Q: How can a small binder cover exposed hydrophobic side chains while accommodating the arginines and aspartates around them? That is the problem at this site on an N-acetyltransferase domain-containing protein.

The target: MKEGVIIRRMIKADIEHISQAFIHQRWPGRKDILTSYFQDQENGERDVLVVESDGLVAGYITILPAAKHGPFVGVYPELSDFNVFEPFRNRGIGNQLLEEAEKRVRLLSEFVTLGVGLHSGYGPAQRLYVKRGYIPDGSGIWFRDQPLAPYSSCENNDDLVLYFSKRLNREIQ

The starting minibinder, 67 residues long: MTFEELAQIARDAFAAGRLGERVDIDDGLWYTLDADGRRYELFHDARTGKLYLFREDDRDHMSRSEL

Structure prediction before any mutation:
Amino acid sequence: MKEGVIIRRMIKADIEHISQAFIHQRWPGRKDILTSYFQDQENGERDVLVVESDGLVAGYITILPAAKHGPFVGVYPELSDFNVFEPFRNRGIGNQLLEEAEKRVRLLSEFVTLGVGLHSGYGPAQRLYVKRGYIPDGSGIWFRDQPLAPYSSCENNDDLVLYFSKRLNREIQ
Amino acid sequence: MTFEELAQIARDAFAAGRLGERVDIDDGLWYTLDADGRRYELFHDARTGKLYLFREDDRDHMSRSEL
């Protein structure tokens, strides 16, 4: 819905605003990666959608027209680095951001992919993806961009990922 | 440099008041640490007193470690 909610492409000023949002929720400001995202967007290699709520940056997601991770590298688009900042959670903003991202991807592909972390910090994202119709793509668990062999040990960190895919409406052939 | 070596450098620098740039937020303090030609970020949580070291891995994923 939407009163006071706007979804738009990233602008240069967002580098600072997003960085500040991270440090205020006790995470590094990530300026280097955010600067790279802005440059990638200017070069046509990534789209970055930013959501504002009442004039404040509330979250973002990036869209890769060709996946850089998982079993569909170079084949289907990938959604990555999905964030809704803590003050804005539980307001449906994450769902709205994913919906807009999917609308954009549908212009390019019948499928969209993403990887989601497995540790408990990713629980809300996992639930949201499932509710939006994402399903595991069948490739099993990945660690550090490689399929993880059955019965192997690994660190339960952000490199431990399950890849999902979703079929979108076929508005583009 | 091993994680344990870096962790000890970070603890020592924190105890000595020799960390880099300080940024205050409502419930804690951010610091920087330069070691072995790299820059690291630390967060001291005022609510718990715990100190955290942040490292970027070789895949640009950030990890947090309690010191």

A: It has to match both shape and charge. All structures and binding outcomes here are computational estimates, and none has been measured. Each design is compared with its parent, the best one so far.

Q: The binder's loop residue Arg59 touches target Arg144 and forms salt bridges with Asp145 and Asp159, while its Arg64 grazes target Trp27. What about proline in place of Arg59 and methionine in place of Arg64?

A: Computed binding goes down sharply, and no reliable complex emerges. Losing a positive charge beside two aspartates may contribute, though the two mutations cannot be separated.

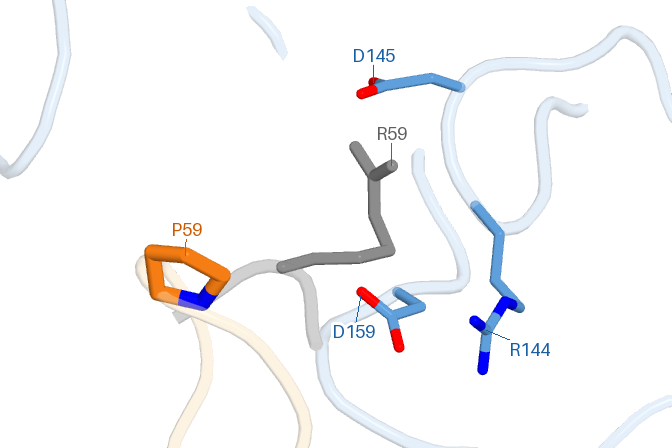
Proline (orange) in place of Arg59 (gray), overlaid on the parent's pose, with target Arg144, Asp145 and Asp159 (blue). Each close-up shows one of several predicted models, with close polar atoms joined by dashes; the description keeps to bonds found in a majority of the models.

Q: Target Arg26 rests against binder Phe43 and just reaches binder Asp45. Suppose we have methionine in place of Phe43 and glutamate in place of Asp45?

A: Predicted affinity falls steeply, leaving the new contacts uncertain. A flat ring may support the arginine better than a flexible chain does.

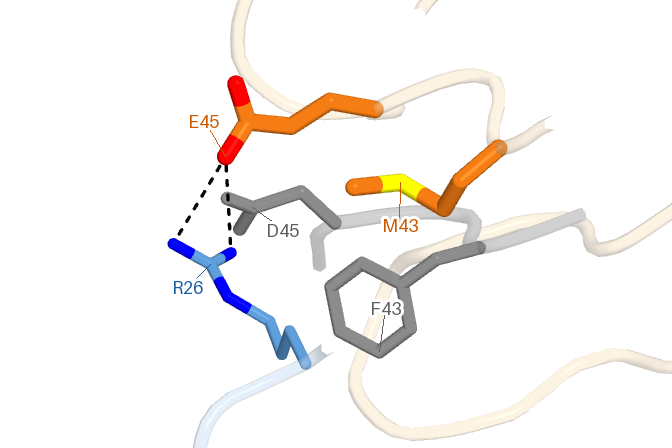
Methionine in place of Phe43 and glutamate in place of Asp45, beside target Arg26.

Q: Binder Ile25 touches target His24, and binder Met62 covers target Trp27 and Pro28. How about aspartate in place of Ile25 and valine in place of Met62?

A: This is predicted to impair binding severely, with no dependable placement. Adding charge at one contact and shortening the other probably costs hydrophobic packing.

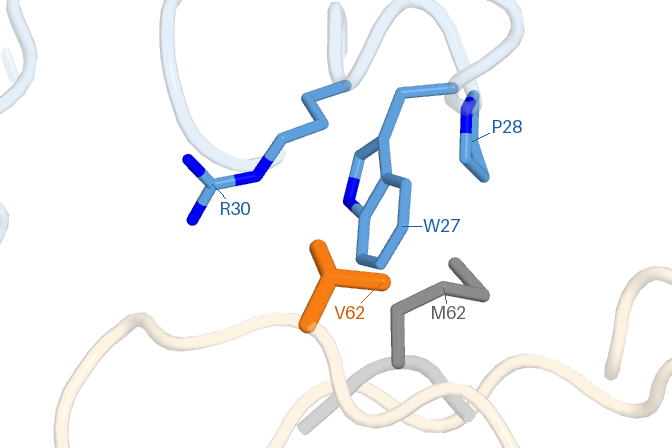
Valine in place of Met62, near target Trp27, Pro28 and Arg30.

Q: And valine in place of Ile25, by target His24, with asparagine in place of Arg64, at the edge of target Trp27?

A: Computed binding goes far down. Valine is only one carbon smaller, and without a trustworthy structure so large a loss goes unexplained.

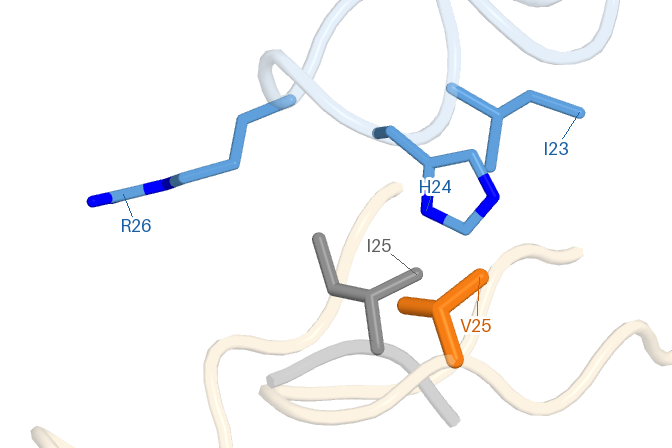
Valine in place of Ile25, near target Ile23, His24 and Arg26.

Q: Binder Arg47 sits near another positive charge, target Arg26. What of aspartate in place of Arg47, plus leucine in place of Met62 over target Trp27 and Pro28?

A: Predicted affinity falls heavily, and the binding geometry is unresolved. The charge reversal looks sensible, so branched leucine may fit poorly, but either mutation could be responsible.

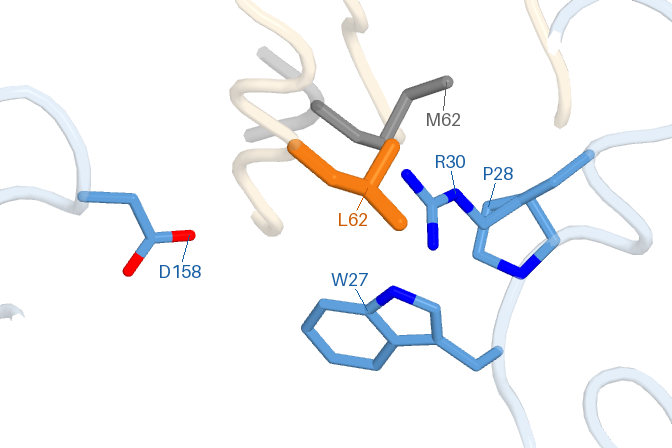
Leucine in place of Met62, near target Trp27, Pro28 and Arg30.

Q: Take methionine in place of Phe43, against target Arg26, with glutamate in place of Arg59, the partner of target Asp145 and Asp159. What happens?

A: Computed binding goes down greatly, with no convincing arrangement. Glutamate would plausibly repel those aspartates, and the missing ring may add to the cost.

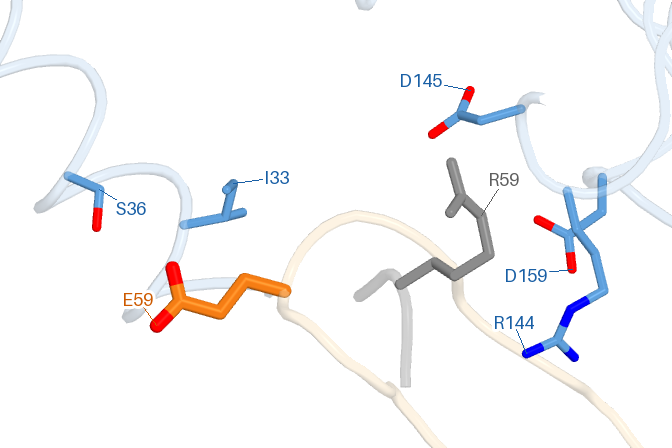
Glutamate in place of Arg59, overlaid on the parent's pose, near target Arg144, Asp145 and Asp159.

Q: Binder Trp30 hydrogen-bonds to the target's Ile23 backbone and lies against its Ile23, Arg26, Trp27 and Pro28. Binder Asp58 has no lasting contact. What about phenylalanine in place of Trp30 and arginine in place of Asp58?

A: Predicted affinity rises, and this design becomes the parent. The binder shifts, its Phe30 still covering target Arg26, Trp27 and Pro28. Arg58 makes a backbone hydrogen bond with target His69 and lies along target Asp145, Asp159 and the like-charged Arg144. Binder Glu56 gains a salt bridge to target Arg30. Binder Arg59 leaves target Asp145 for Val161 and the Gly115 backbone, and binder Ile25 leaves target His24. A positive residue probably suits the acidic patch, though the smaller ring may also help.

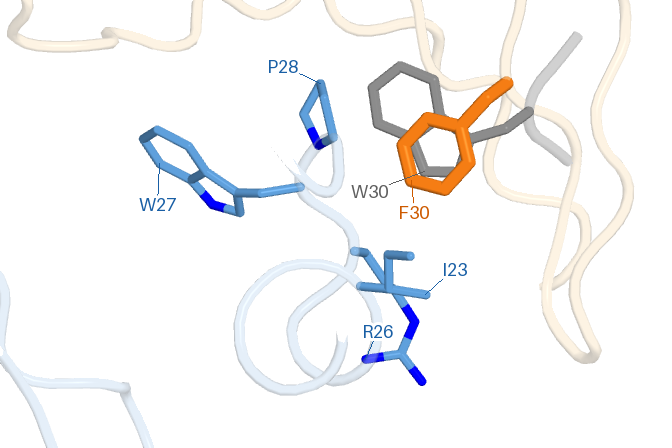
Phenylalanine in place of Trp30, with target Ile23, Arg26, Trp27 and Pro28.

Q: What if that target patch meets tryptophan in place of Phe30, along with aspartate in place of Arg47, which now leans on target Arg26?

A: The pair is predicted to impair binding badly, and the contacts cannot be assigned. The larger ring may crowd the shifted interface, although Asp47 also features in an earlier large loss.

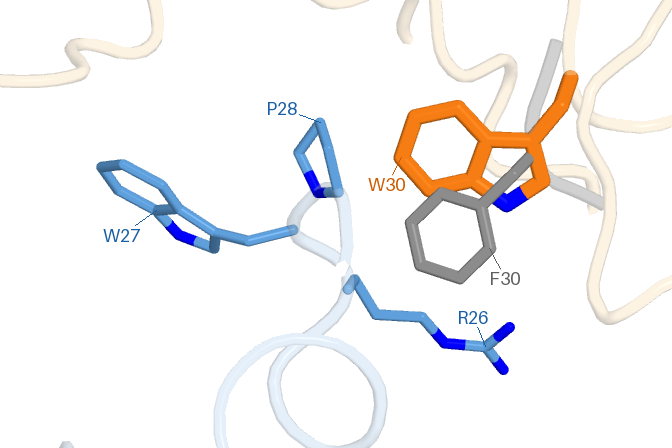
Tryptophan in place of Phe30, beside target Arg26, Trp27 and Pro28.

Q: Binder Phe54 covers target Trp27 and Pro28, and binder Arg64 now rests on that tryptophan. How do isoleucine in place of Phe54 and valine in place of Arg64 fare?

A: Computed binding goes down steeply, without a credible complex. Both residues suit strands, but may lack the reach to cover the target's rings.

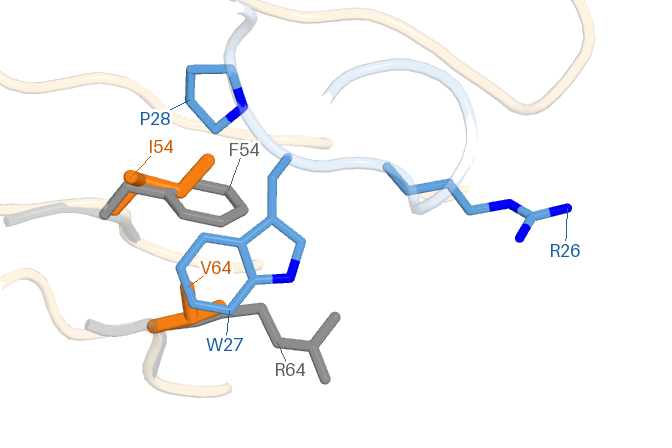
Isoleucine in place of Phe54 and valine in place of Arg64, overlaid on the parent's pose, near target Trp27 and Pro28.

Q: Consider histidine in place of Phe54, over those same rings, and threonine in place of Glu56, which pairs with target Arg30.

A: Predicted affinity falls a long way, and the binder's position is uncertain. A more polar ring and a lost salt bridge are both plausible causes.

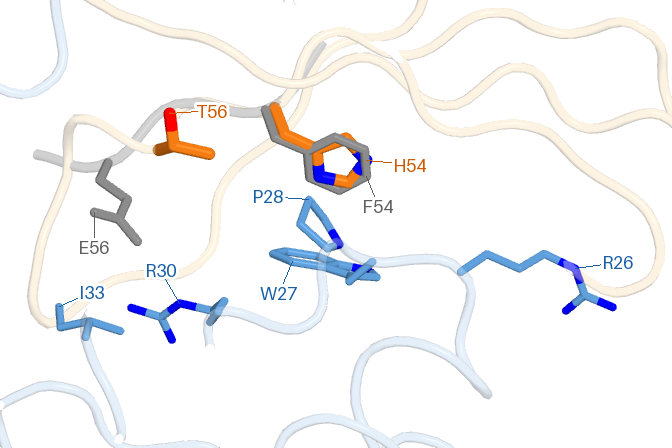
Histidine in place of Phe54 and threonine in place of Glu56, overlaid on the parent's pose, near target Trp27, Pro28 and Arg30.

Q: Binder Phe30 and Met62 share target Trp27 and Pro28, and also reach target Arg26 and Arg30 respectively. What about alanine in place of Phe30 and isoleucine in place of Met62?

A: Computed binding goes down sharply. Ala30 makes no steady contact, while Ile62 keeps methionine's partners and adds target Phe22. Binder Met1 and Arg38 gain polar links to target Glu155 and Asp159, which apparently cannot make up for the missing ring.

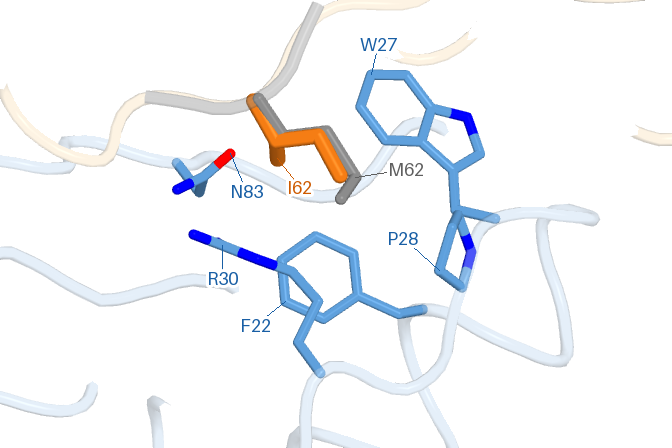
Isoleucine in place of Met62, with target Phe22, Trp27, Pro28 and Arg30.

Q: And leucine in place of Phe30 with aspartate in place of Phe43, where both rings touch target Arg26?

A: This is predicted to impair binding greatly, with no clear binding mode. Aspartate could pair with arginine, but aromatic packing seems to matter more here.

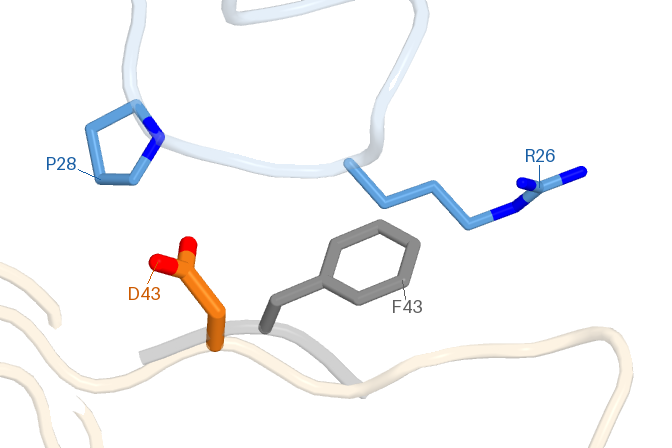
Aspartate in place of Phe43, overlaid on the parent's pose, near target Arg26 and Pro28.

Q: Binder Thr2 brushes target Glu155. Binder Asp60 touches target Ile33 and has a backbone hydrogen bond with target Arg30. What of tyrosine in place of Thr2 and asparagine in place of Asp60?

A: Computed binding goes up, and both mutations carry forward. Their contacts are unchanged, so they offer little explanation. Elsewhere, binder Arg47 stops leaning on target Arg26, possibly easing repulsion.

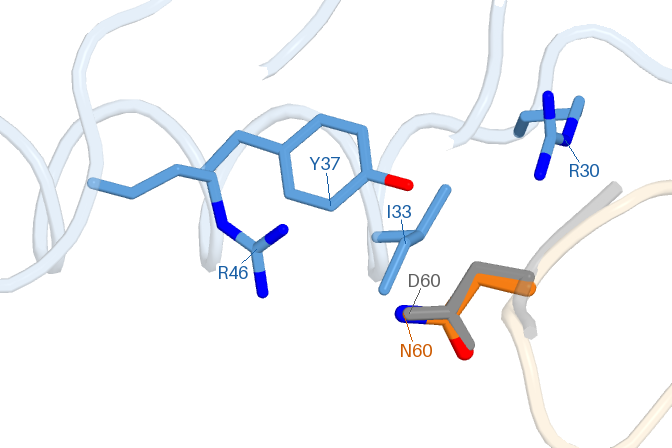
Asparagine in place of Asp60, near target Arg30, Ile33 and Tyr37.

Q: Next is arginine in place of Ile25, now against target Ile23, and serine in place of Phe54, over target Trp27 and Pro28. How does it compare?

A: Predicted affinity falls drastically, and no placement is reliable. Making two hydrophobic contacts polar probably leaves the target's nonpolar surface poorly covered.

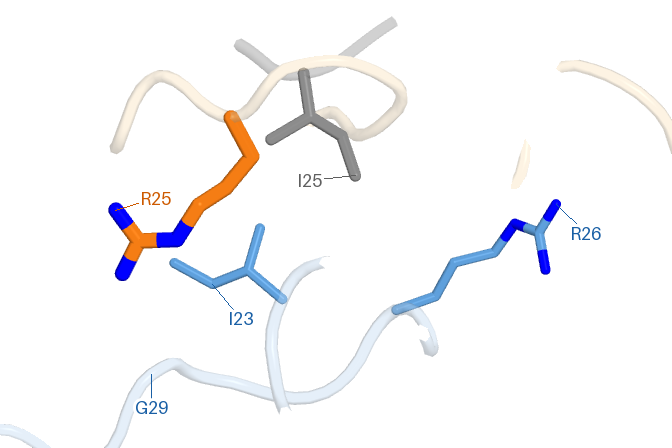
Arginine in place of Ile25, overlaid on the parent's pose, near target Ile23 and Arg26.

Q: Binder Arg59 touches target His69, Val161 and Tyr163 and hydrogen-bonds to the Gly115 backbone. What about leucine in place of Arg59, with lysine in place of Asn60, which contacts target Arg30 and Ile33?

A: Computed binding goes far down. Lys60 keeps those contacts. Leu59 touches target His69, Gly115 and Val161 and makes a backbone hydrogen bond with target Ser80. Polar links form elsewhere, while binder Phe3 loses its backbone bond to target Glu155. Losing arginine's hydrogen bond and charge may matter, but the contacts do not settle it.

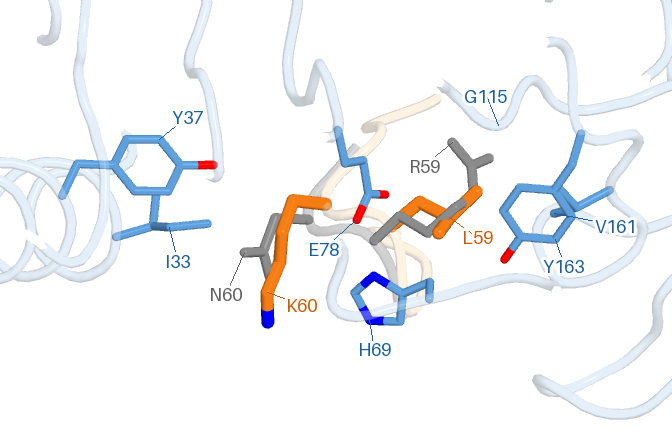
Leucine in place of Arg59 and lysine in place of Asn60, with target Ile33, His69, Gly115 and Val161.

Q: Suppose we have histidine in place of Ile25, against target Ile23, and valine in place of Asp27, which forms a salt bridge with target Arg26?

A: Predicted affinity falls. His25 still touches target Ile23, and Val27 meets target Ile23 and Arg26. That arginine now pairs with binder Asp45 and loses contact with binder Phe30, perhaps a poorer arrangement.

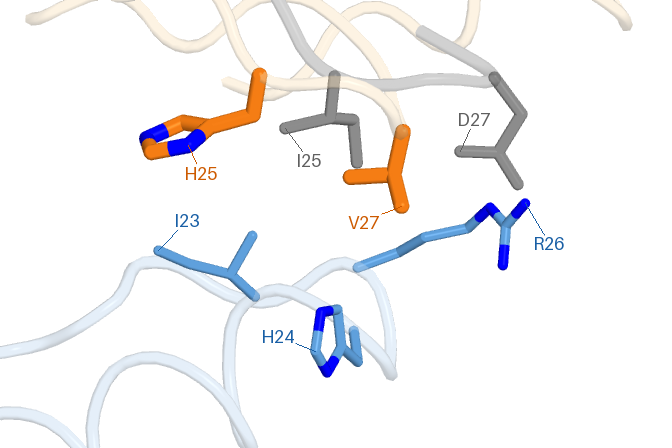
Histidine in place of Ile25 and valine in place of Asp27, near target Ile23, His24 and Arg26.

Q: Neither Val23 nor Leu29, on the binder's first two strands, steadily touches the target. What about phenylalanine in place of Val23 and serine in place of Leu29?

A: This is predicted to improve binding, and both are kept. Phe23 reaches target Ile23, while Ser29 makes no steady contact. The added hydrophobic packing is the likelier reason, though neither mutation is isolated.

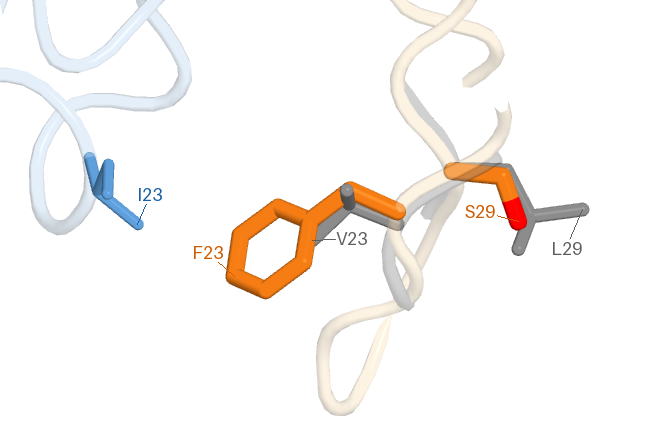
Phenylalanine in place of Val23 and serine in place of Leu29, with target Ile23.

Q: Which design ranks highest overall?

A: That last one, with a confidently modelled interface and predicted affinity far above the start: MYFEELAQIARDAFAAGRLGERFDIDDGSFYTLDADGRRYELFHDARTGKLYLFREDRRNHMSRSEL

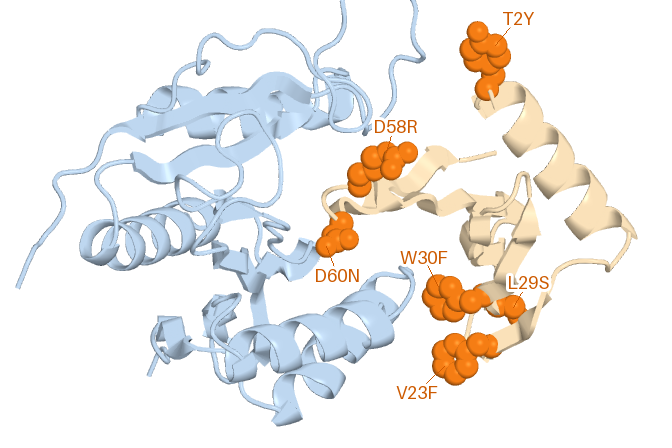
The final complex, with the target pale blue, the binder pale orange and side chains that differ from the start as orange spheres.

Q: So what does this target want from a binder?

A: The predictions favor broad hydrophobic cover of target Arg26, Trp27 and Pro28, supplied by binder Phe30, Phe43, Phe54 and Met62, with Ile25 alongside and Phe23 reaching target Ile23. They favor acidic residues at binder positions 27 and 56 to pair with target Arg26 and Arg30. On the other side, binder Arg58 lies by the target's aspartates, Arg59 hydrogen-bonds to its backbone, and neutral Asn60 rests against its Ile33.

Designs that replace binder Phe30, Phe43 or Phe54 with smaller or polar residues, put a branched chain at 62, or give up Ile25, Arg59 or Arg64 all rank lower, as do those with aspartate at 47. Since the mutations come in pairs, these are patterns to avoid rather than verdicts on single residues.